# Fitting a helical minibinder to a thioesterase surface

The site on 4-hydroxybenzoyl-CoA thioesterase from Pseudomonadota poses a mixed chemical problem. Much of it is loop, with hydrophobic side chains lying among charged ones and peptide backbone. A binder has to cover the greasy surface while compensating any polar groups it takes away from water.

Target sequence: MAIEIDLAPAFHDCDPMQVVWHGHYFKYFEIARCALLQRHDYDYPQMSESGYLFPVVDARVKYIRPLRFAQPLKVQARITEWENRLKIEYEIRDAGSGEVLTRAHTIQVAVGIASGEMLYVCPPVLWERLGVQPA

The starting design is a helical minibinder of 69 residues, which meets the target with its second and third helices and its C-terminal loop.

Starting sequence: DDEFDDDISDLLAIDDDDEIERELMRRLREKTRRLRRRLGDGAAAEREINRKAKRYARRHRRYLPSYLR

Here is the predicted structure of the unmutated complex.
């Protein structure tokens, strides 16, 4: 349950020194996360259709080395927990050297749309779409 | 008779709140797995599992992530 995408920071992501502003990293994580979820046919439209929202409730980023305008990157997203929460780990590498530039994770939880209540155990539809089973 | 009613005295001796949190989350996953095996699938089972998980999270909320409140 992992994907790797290619991208390069846009000019408008960067400060005058051509370094990516720390907040724009979440856009890169979301691009990779959406690609991963689309591969499992469970991106935000399918989540909503199944009756759930999956808001991000926690995130952590380690900014190891800066990202620069037009730098070719590999962005990896990996689902590491799916039973009580959806935890996704990310890694950004320089596409040429393979050097690790960023490590991060996000945590999402399921919220029932009709009930408005947060679930402490993810709905089985998530596990079915990911092709996993609870242990 | 509550499979979610843990004695956490051993954990409270650990001088590392992050380690306590990790262990409590691991126990929550294990408890929900065991209960699901017993109750099976279905809406009623899911509601009961979530009810017990919520109670557990609130009991130990001092050491668990704030989004579990």

Every structure here is computed, and every binding outcome is inferred from those models rather than measured.

## The C-terminal loop and the third helix

The first variant has phenylalanine in place of Tyr67, a binder loop residue that rests on target Val57, Ile107 and Val109 and hydrogen-bonds to target Arg85. Predicted affinity falls relative to the starting design. The variant cannot be placed reliably on the target, so its contacts are unknown. Since only the hydroxyl is removed, the bond to Arg85 probably helps seat the ring.

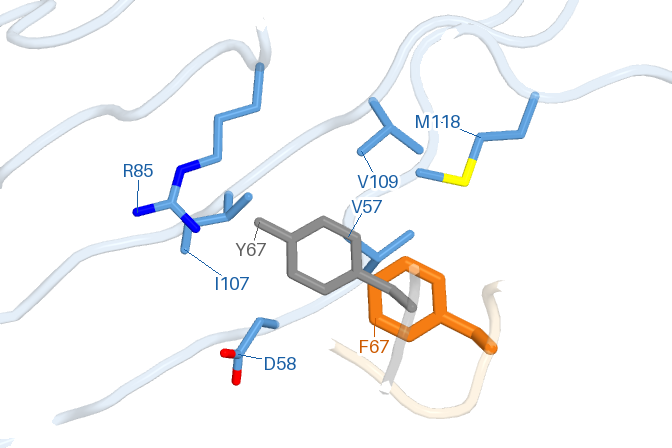
Phenylalanine (orange) in place of binder Tyr67 (gray), with target residues in blue, including Val57, Arg85, Ile107 and Val109. In every panel, a dashed line is a polar contact in that particular model; some don't hold up in repeat predictions, and the text doesn't count them.

Next comes valine in place of Asn50, which reaches from the third helix to touch target Leu119 and hydrogen-bond to the backbone of Tyr120 and Val121. This variant comes out far behind in the prediction, and no dependable binding geometry emerges. Valine's side chain cannot bond to backbone, and its branching suits a helix poorly; either could contribute.

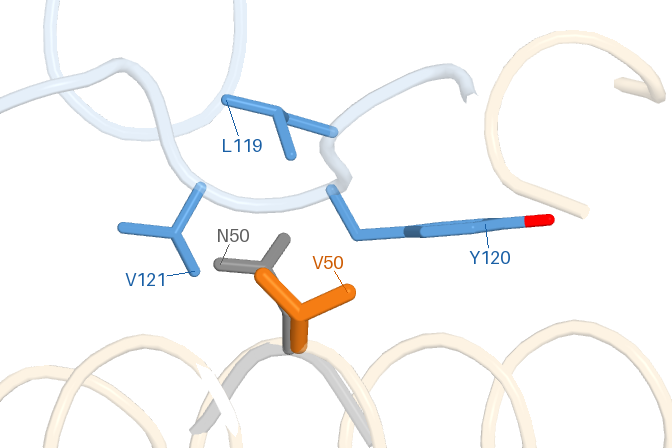
Valine in place of binder Asn50, overlaid on the earlier design's pose beside target Leu119, Tyr120 and Val121.

One helical turn earlier, histidine goes in place of Glu46, which lies against target Pro124. The modelled interface improves, making this the best design so far. His46 keeps that contact, touches target Val121 and hydrogen-bonds to the backbone of Val121 and Cys122. Binder Thr32 also gains a hydrogen bond to target Asn84, and binder Leu68 reaches target Met118. Removing a negative charge near backbone carbonyls plausibly helps, and the new bonds may add to that.

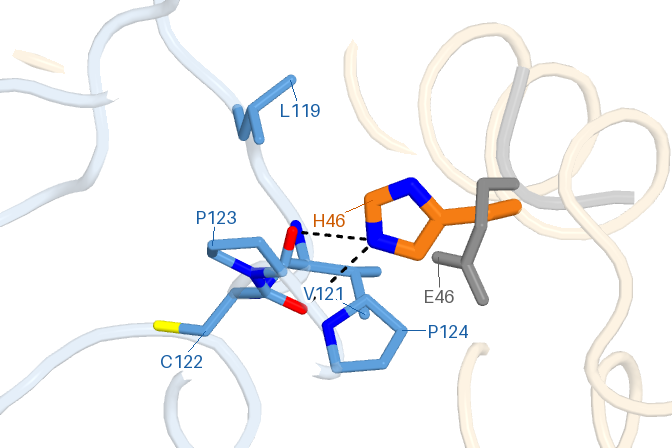
Histidine in place of binder Glu46, near target Val121, Cys122 and Pro124.

With His46 carried forward, a variant has tyrosine in place of Arg69, the binder's terminal residue, which only grazes target Tyr120. It underperforms in silico. Tyr69 bonds to Tyr120 through its own backbone, while binder Tyr67 gains contact with target Met118 but loses its bond to Arg85. That loss may outweigh the additions.

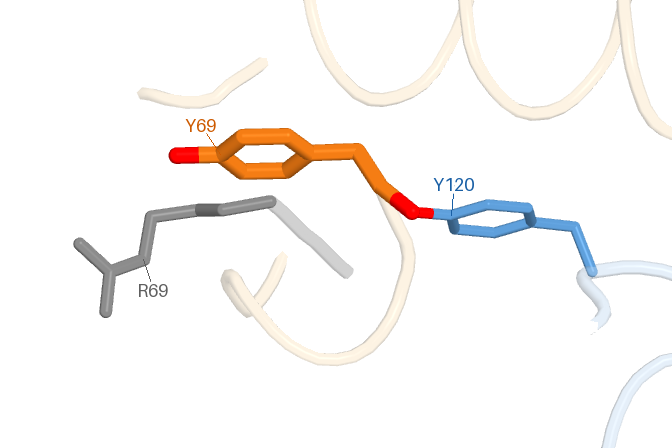
Tyrosine in place of binder Arg69, beside target Tyr120.

Methionine in place of Leu68 alters a residue that touches target Met118 and Tyr120 and bonds to the latter through its backbone. Predicted affinity is essentially unchanged, so leucine stays. Met68 keeps the Tyr120 interactions but leaves Met118, and packing lapses between binder His46 and target Val121 and between binder Ala53 and target Tyr120. Either hydrophobic side chain seems adequate here.

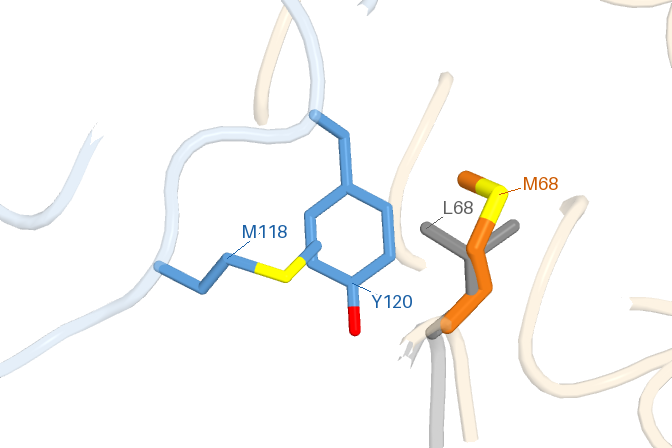
Methionine in place of binder Leu68, with target Met118 and Tyr120.

## The second helix and the surface around target Tyr120

One variant combines arginine in place of Glu23, glutamine in place of His46 and asparagine in place of Leu68. Glu23 has no lasting target contact, His46 engages target Val121, Cys122 and Pro124, and Leu68 covers target Met118 and Tyr120. The combination is predicted to impair binding. Gln46 retains the Cys122 bond and Pro124 contact but loses Val121, and neither Arg23 nor Asn68 settles on the target. Binder Arg36, Ala53 and Tyr67 also lose packing. The changes at 46 and 68 are plausible causes, though none is isolated.

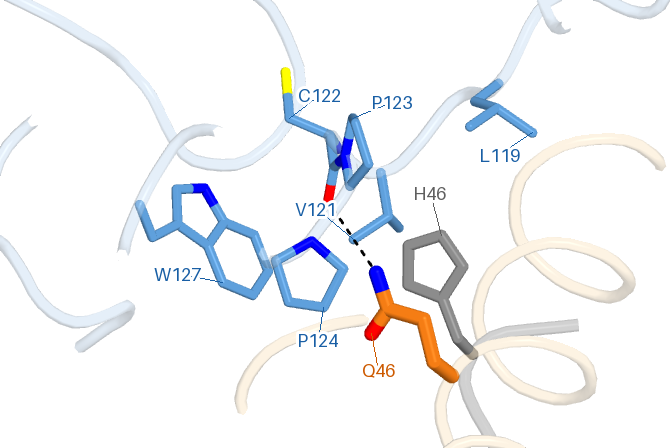
Glutamine in place of binder His46, near target Val121, Cys122 and Pro124.

On the second helix, lysine goes in place of Arg29, which forms a salt bridge with target Glu81, touches Asn84 and sits near the like charge of Arg85. The two designs come out level in the prediction, and arginine is kept. Lys29 pairs with target Glu83 instead, while binder Tyr67 loses target Ile107. This acidic patch apparently accepts either flexible cation.

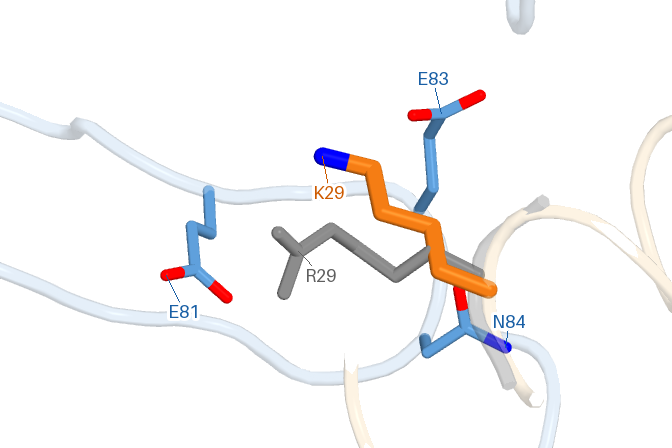
Lysine in place of binder Arg29, with target Glu81, Glu83 and Asn84.

Another variant has leucine in place of Ile14, glutamate in place of Asp18 and methionine in place of Leu68. Of the old residues, only Leu68 steadily touches the target, at Met118 and Tyr120. Predicted affinity rises, and all three mutations are carried forward. Met68 holds Tyr120 alone, and Leu14 and Glu18 find no steady partner. Binder Arg29 gains contact with target Glu83, while His46 loses its packing against target Val121. These contacts do not explain the gain. Methionine alone was neutral, which suggests a role for the other mutations or the combination.

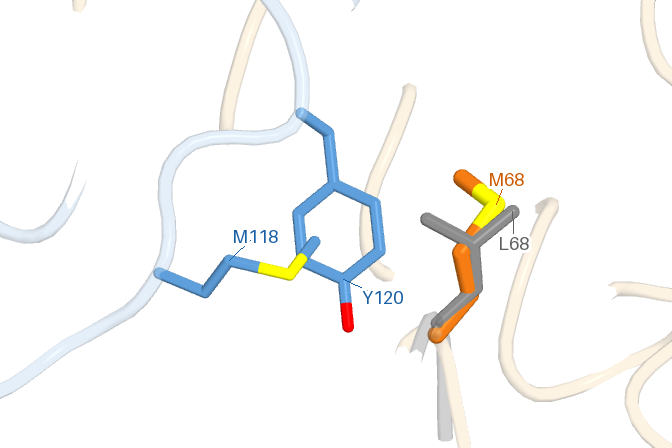
Methionine in place of binder Leu68, next to target Met118 and Tyr120.

Phenylalanine in place of Lys54 changes a third-helix residue that leans on target Tyr120. The modelled interface deteriorates. Phe54 still meets Tyr120, and binder His46 regains its packing against target Val121, but binder Arg29 and Tyr67 lose packing against target Glu83 and Ile107, respectively. The cause is unclear; a rigid ring may fit less easily than lysine's flexible chain.

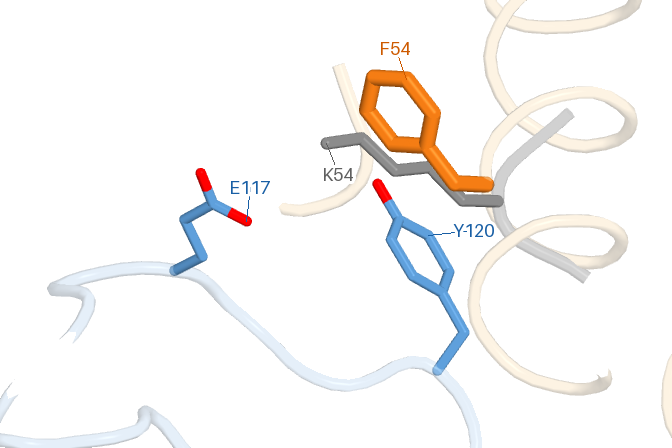
Phenylalanine in place of binder Lys54, with target Glu117 and Tyr120.

## The helices around target Val121 and Glu83

The next mutation is arginine in place of His46, which bonds to the backbone of target Val121 and Cys122 and touches Pro124. The prediction hardly moves, and histidine remains. Arg46 keeps only the Pro124 contact, while binder Asn50 lets go of target Val121 and leans on Tyr120. Histidine's backbone bonds are therefore not indispensable, although the contacts do not show how arginine compensates.

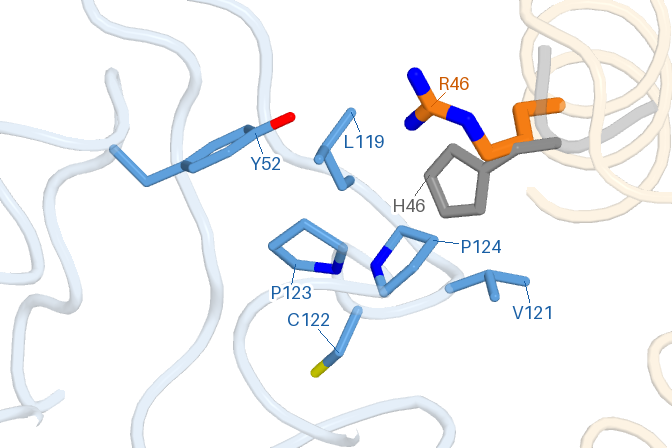
Arginine in place of binder His46, near target Val121, Cys122 and Pro124.

Leucine in place of Ile49 reshapes a side chain that by now only brushes target Val121. This variant outperforms the best design so far by a wide margin in silico and succeeds it. Leu49 settles against Val121. Binder Leu28 reaches target Asn84, and binder Arg29 touches target Glu81 and bonds to the backbone of Thr80, though binder Arg33 and Asn50 shed some packing. Moving the branch farther from the backbone probably improves the fit to Val121, and leucine also favors a helix.

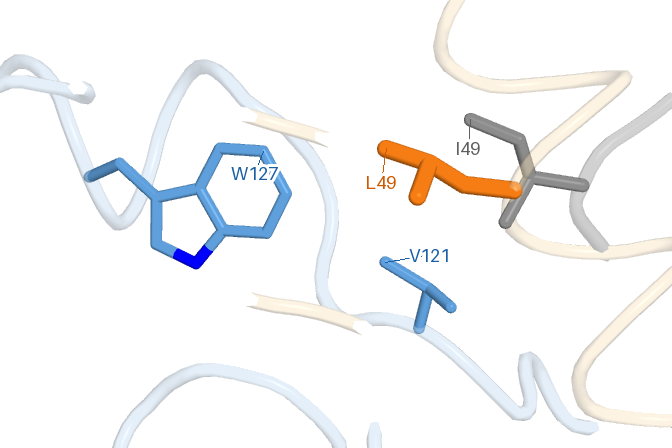
Leucine in place of binder Ile49, with target Val121 and Trp127.

Tyrosine in place of Arg29, serine in place of Arg33 and isoleucine in place of His46 arrive together. Both arginines form salt bridges with target Glu83, and Arg29 also engages target Thr80 and Glu81. His46 now lies against target Leu119, Val121, Pro123 and Pro124, with its backbone bonds intact. The variant comes out behind in the prediction. Tyr29 rests on target Asn84 and Arg85, Ser33 hydrogen-bonds to Glu83, and Ile46 touches only Pro124. Binder Arg36 takes up a salt bridge with Glu83, perhaps too little to offset the losses, but no single mutation can be blamed.

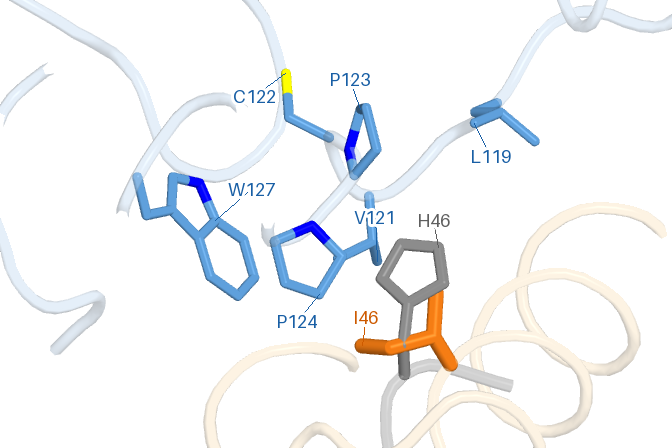
Isoleucine in place of binder His46, near target Leu119, Val121, Pro123 and Pro124.

Alanine in place of Met25 shortens a second-helix residue lying along target Arg85. Predicted affinity falls. Ala25 has no stable contact, binder Leu28 leaves target Asn84, and binder Arg29 moves from target Thr80 and Glu81 toward the positive Arg85. Methionine's long nonpolar chain may help position this helix.

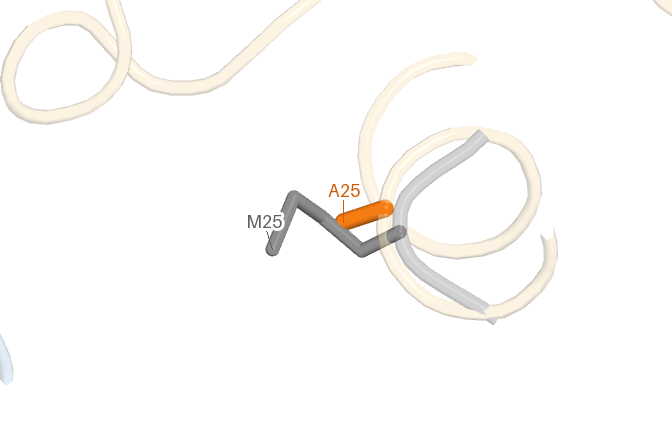
Alanine in place of binder Met25, with the old binder overlaid on the new pose and no target residue near enough to draw.

## The target's strand patch and C-terminal segment

Isoleucine goes in place of Tyr67, which still spans target Val57, Ile107 and Val109 and bonds to Arg85. The mutation is predicted to impair binding. Ile67 reaches only Val57, and binder Arg29 loses its polar links to target Thr80 and Glu83. Hydrophobicity alone seems insufficient without tyrosine's reach and hydroxyl.

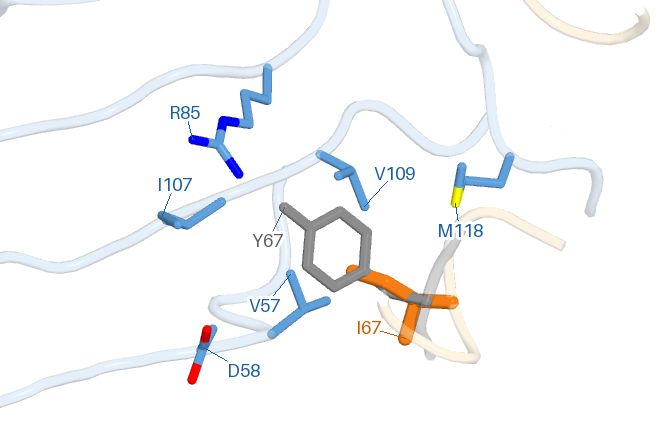
Isoleucine in place of binder Tyr67, with target Val57, Arg85, Ile107 and Val109.

A further variant has asparagine in place of Arg36, valine in place of Leu49 and glutamine in place of Ala57. Arg36 lies on target Trp127 and Pro134 and bonds to the backbone of Val132; Leu49 touches target Val121, and Ala57 target Tyr120. The set underperforms in silico. Asn36 keeps only Trp127, while Val49 and Gln57 retain their partners. Among other shifts, binder Asp41 loses target Trp127. Shorter side chains at 36 and 49 may cover the surface less well, but the effects cannot be separated.

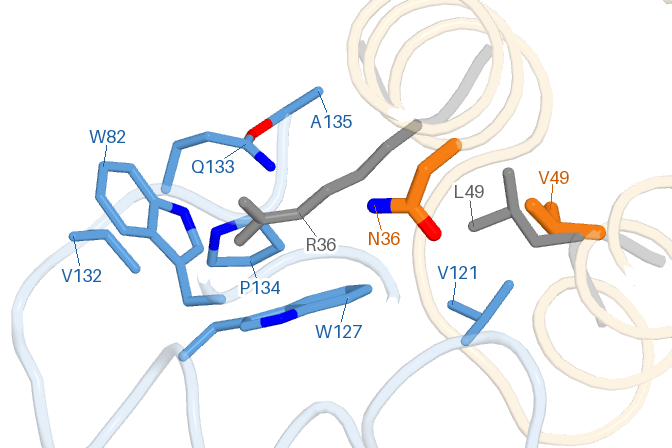
Asparagine in place of binder Arg36 and valine in place of binder Leu49, near target Val121, Trp127, Val132 and Pro134.

Tryptophan in place of His46 enlarges the ring that lies along the target from Leu119 to Pro124 and bonds to its backbone. The modelled interface deteriorates. Trp46 keeps the bond to target Cys122 and most of the packing but loses Val121, and binder Asp41 parts from target Trp127. The bulky indole probably cannot sit as histidine does, or adapt as arginine can.

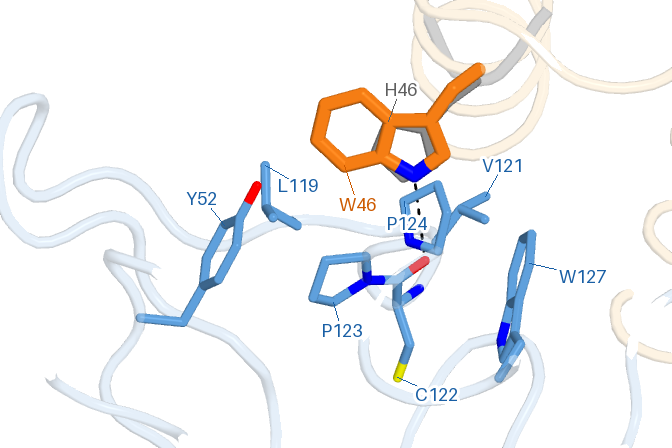
Tryptophan in place of binder His46, near target Leu119, Val121, Cys122 and Pro124.

Valine in place of Tyr67 changes the residue that covers target Val57, Ile107 and Val109 and bonds to Arg85. This variant comes out behind in the prediction. Val67 touches Val57 alone, and binder Arg29 trades its bond to target Thr80 for a salt bridge with Glu81. Like isoleucine, valine appears too short for the patch and offers Arg85 no polar partner.

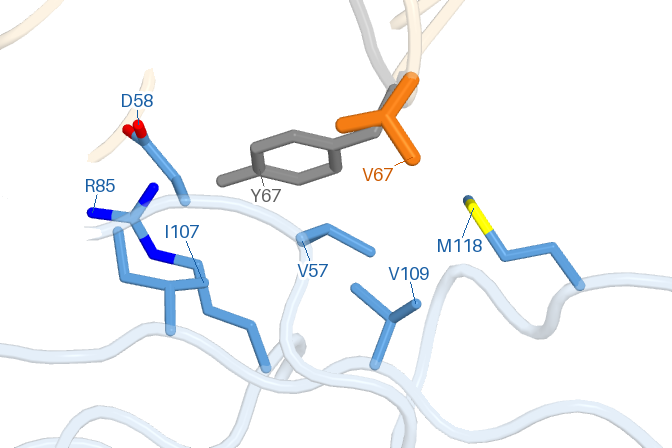
Valine in place of binder Tyr67, with target Val57, Arg85, Ile107 and Val109.

## The whole interface

The best design overall is the one that introduces Leu49, and it also carries Leu14, Glu18, His46 and Met68. It comes out far ahead of the starting design in the prediction. Its interface is modelled with confidence and includes a salt bridge between binder Glu18 and target Arg60.

Final sequence: DDEFDDDISDLLALDDDEEIERELMRRLREKTRRLRRRLGDGAAAHRELNRKAKRYARRHRRYLPSYMR

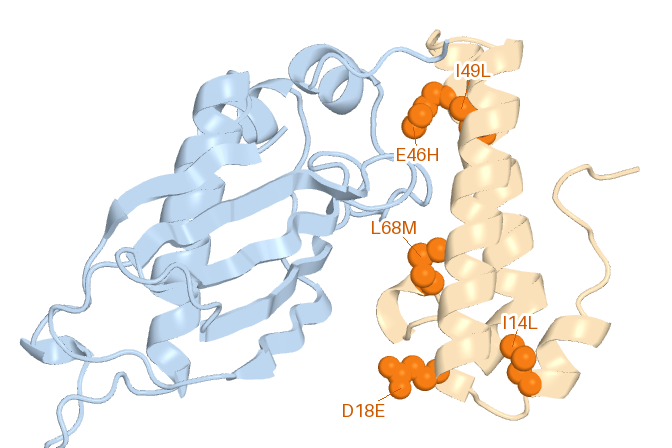
The final complex, with the target in pale blue, the binder in pale orange and side chains that differ from the start as orange spheres.

The predictions favor a binder that follows the target from Leu119 to Pro124, meeting both side chains and backbone. On the binder, that means leucine at 49 against target Val121, asparagine at 50 for backbone hydrogen bonds, and histidine at 46, where arginine does about as well. Tyrosine at 67 supplies a ring for the hydrophobic strand patch and a hydroxyl for target Arg85, while leucine or methionine at 68 covers target Tyr120.

Along the second helix, the models favor methionine at 25 and a flexible cation at 29 facing target Glu81 and Glu83. Arginines at 33 and 36 look useful too, though the evidence comes only from combined mutations. The predictions argue against valine at 50, glutamate or tryptophan at 46, isoleucine at 49, alanine at 25, phenylalanine at 54, tyrosine at 69, and purely hydrophobic replacements for Tyr67.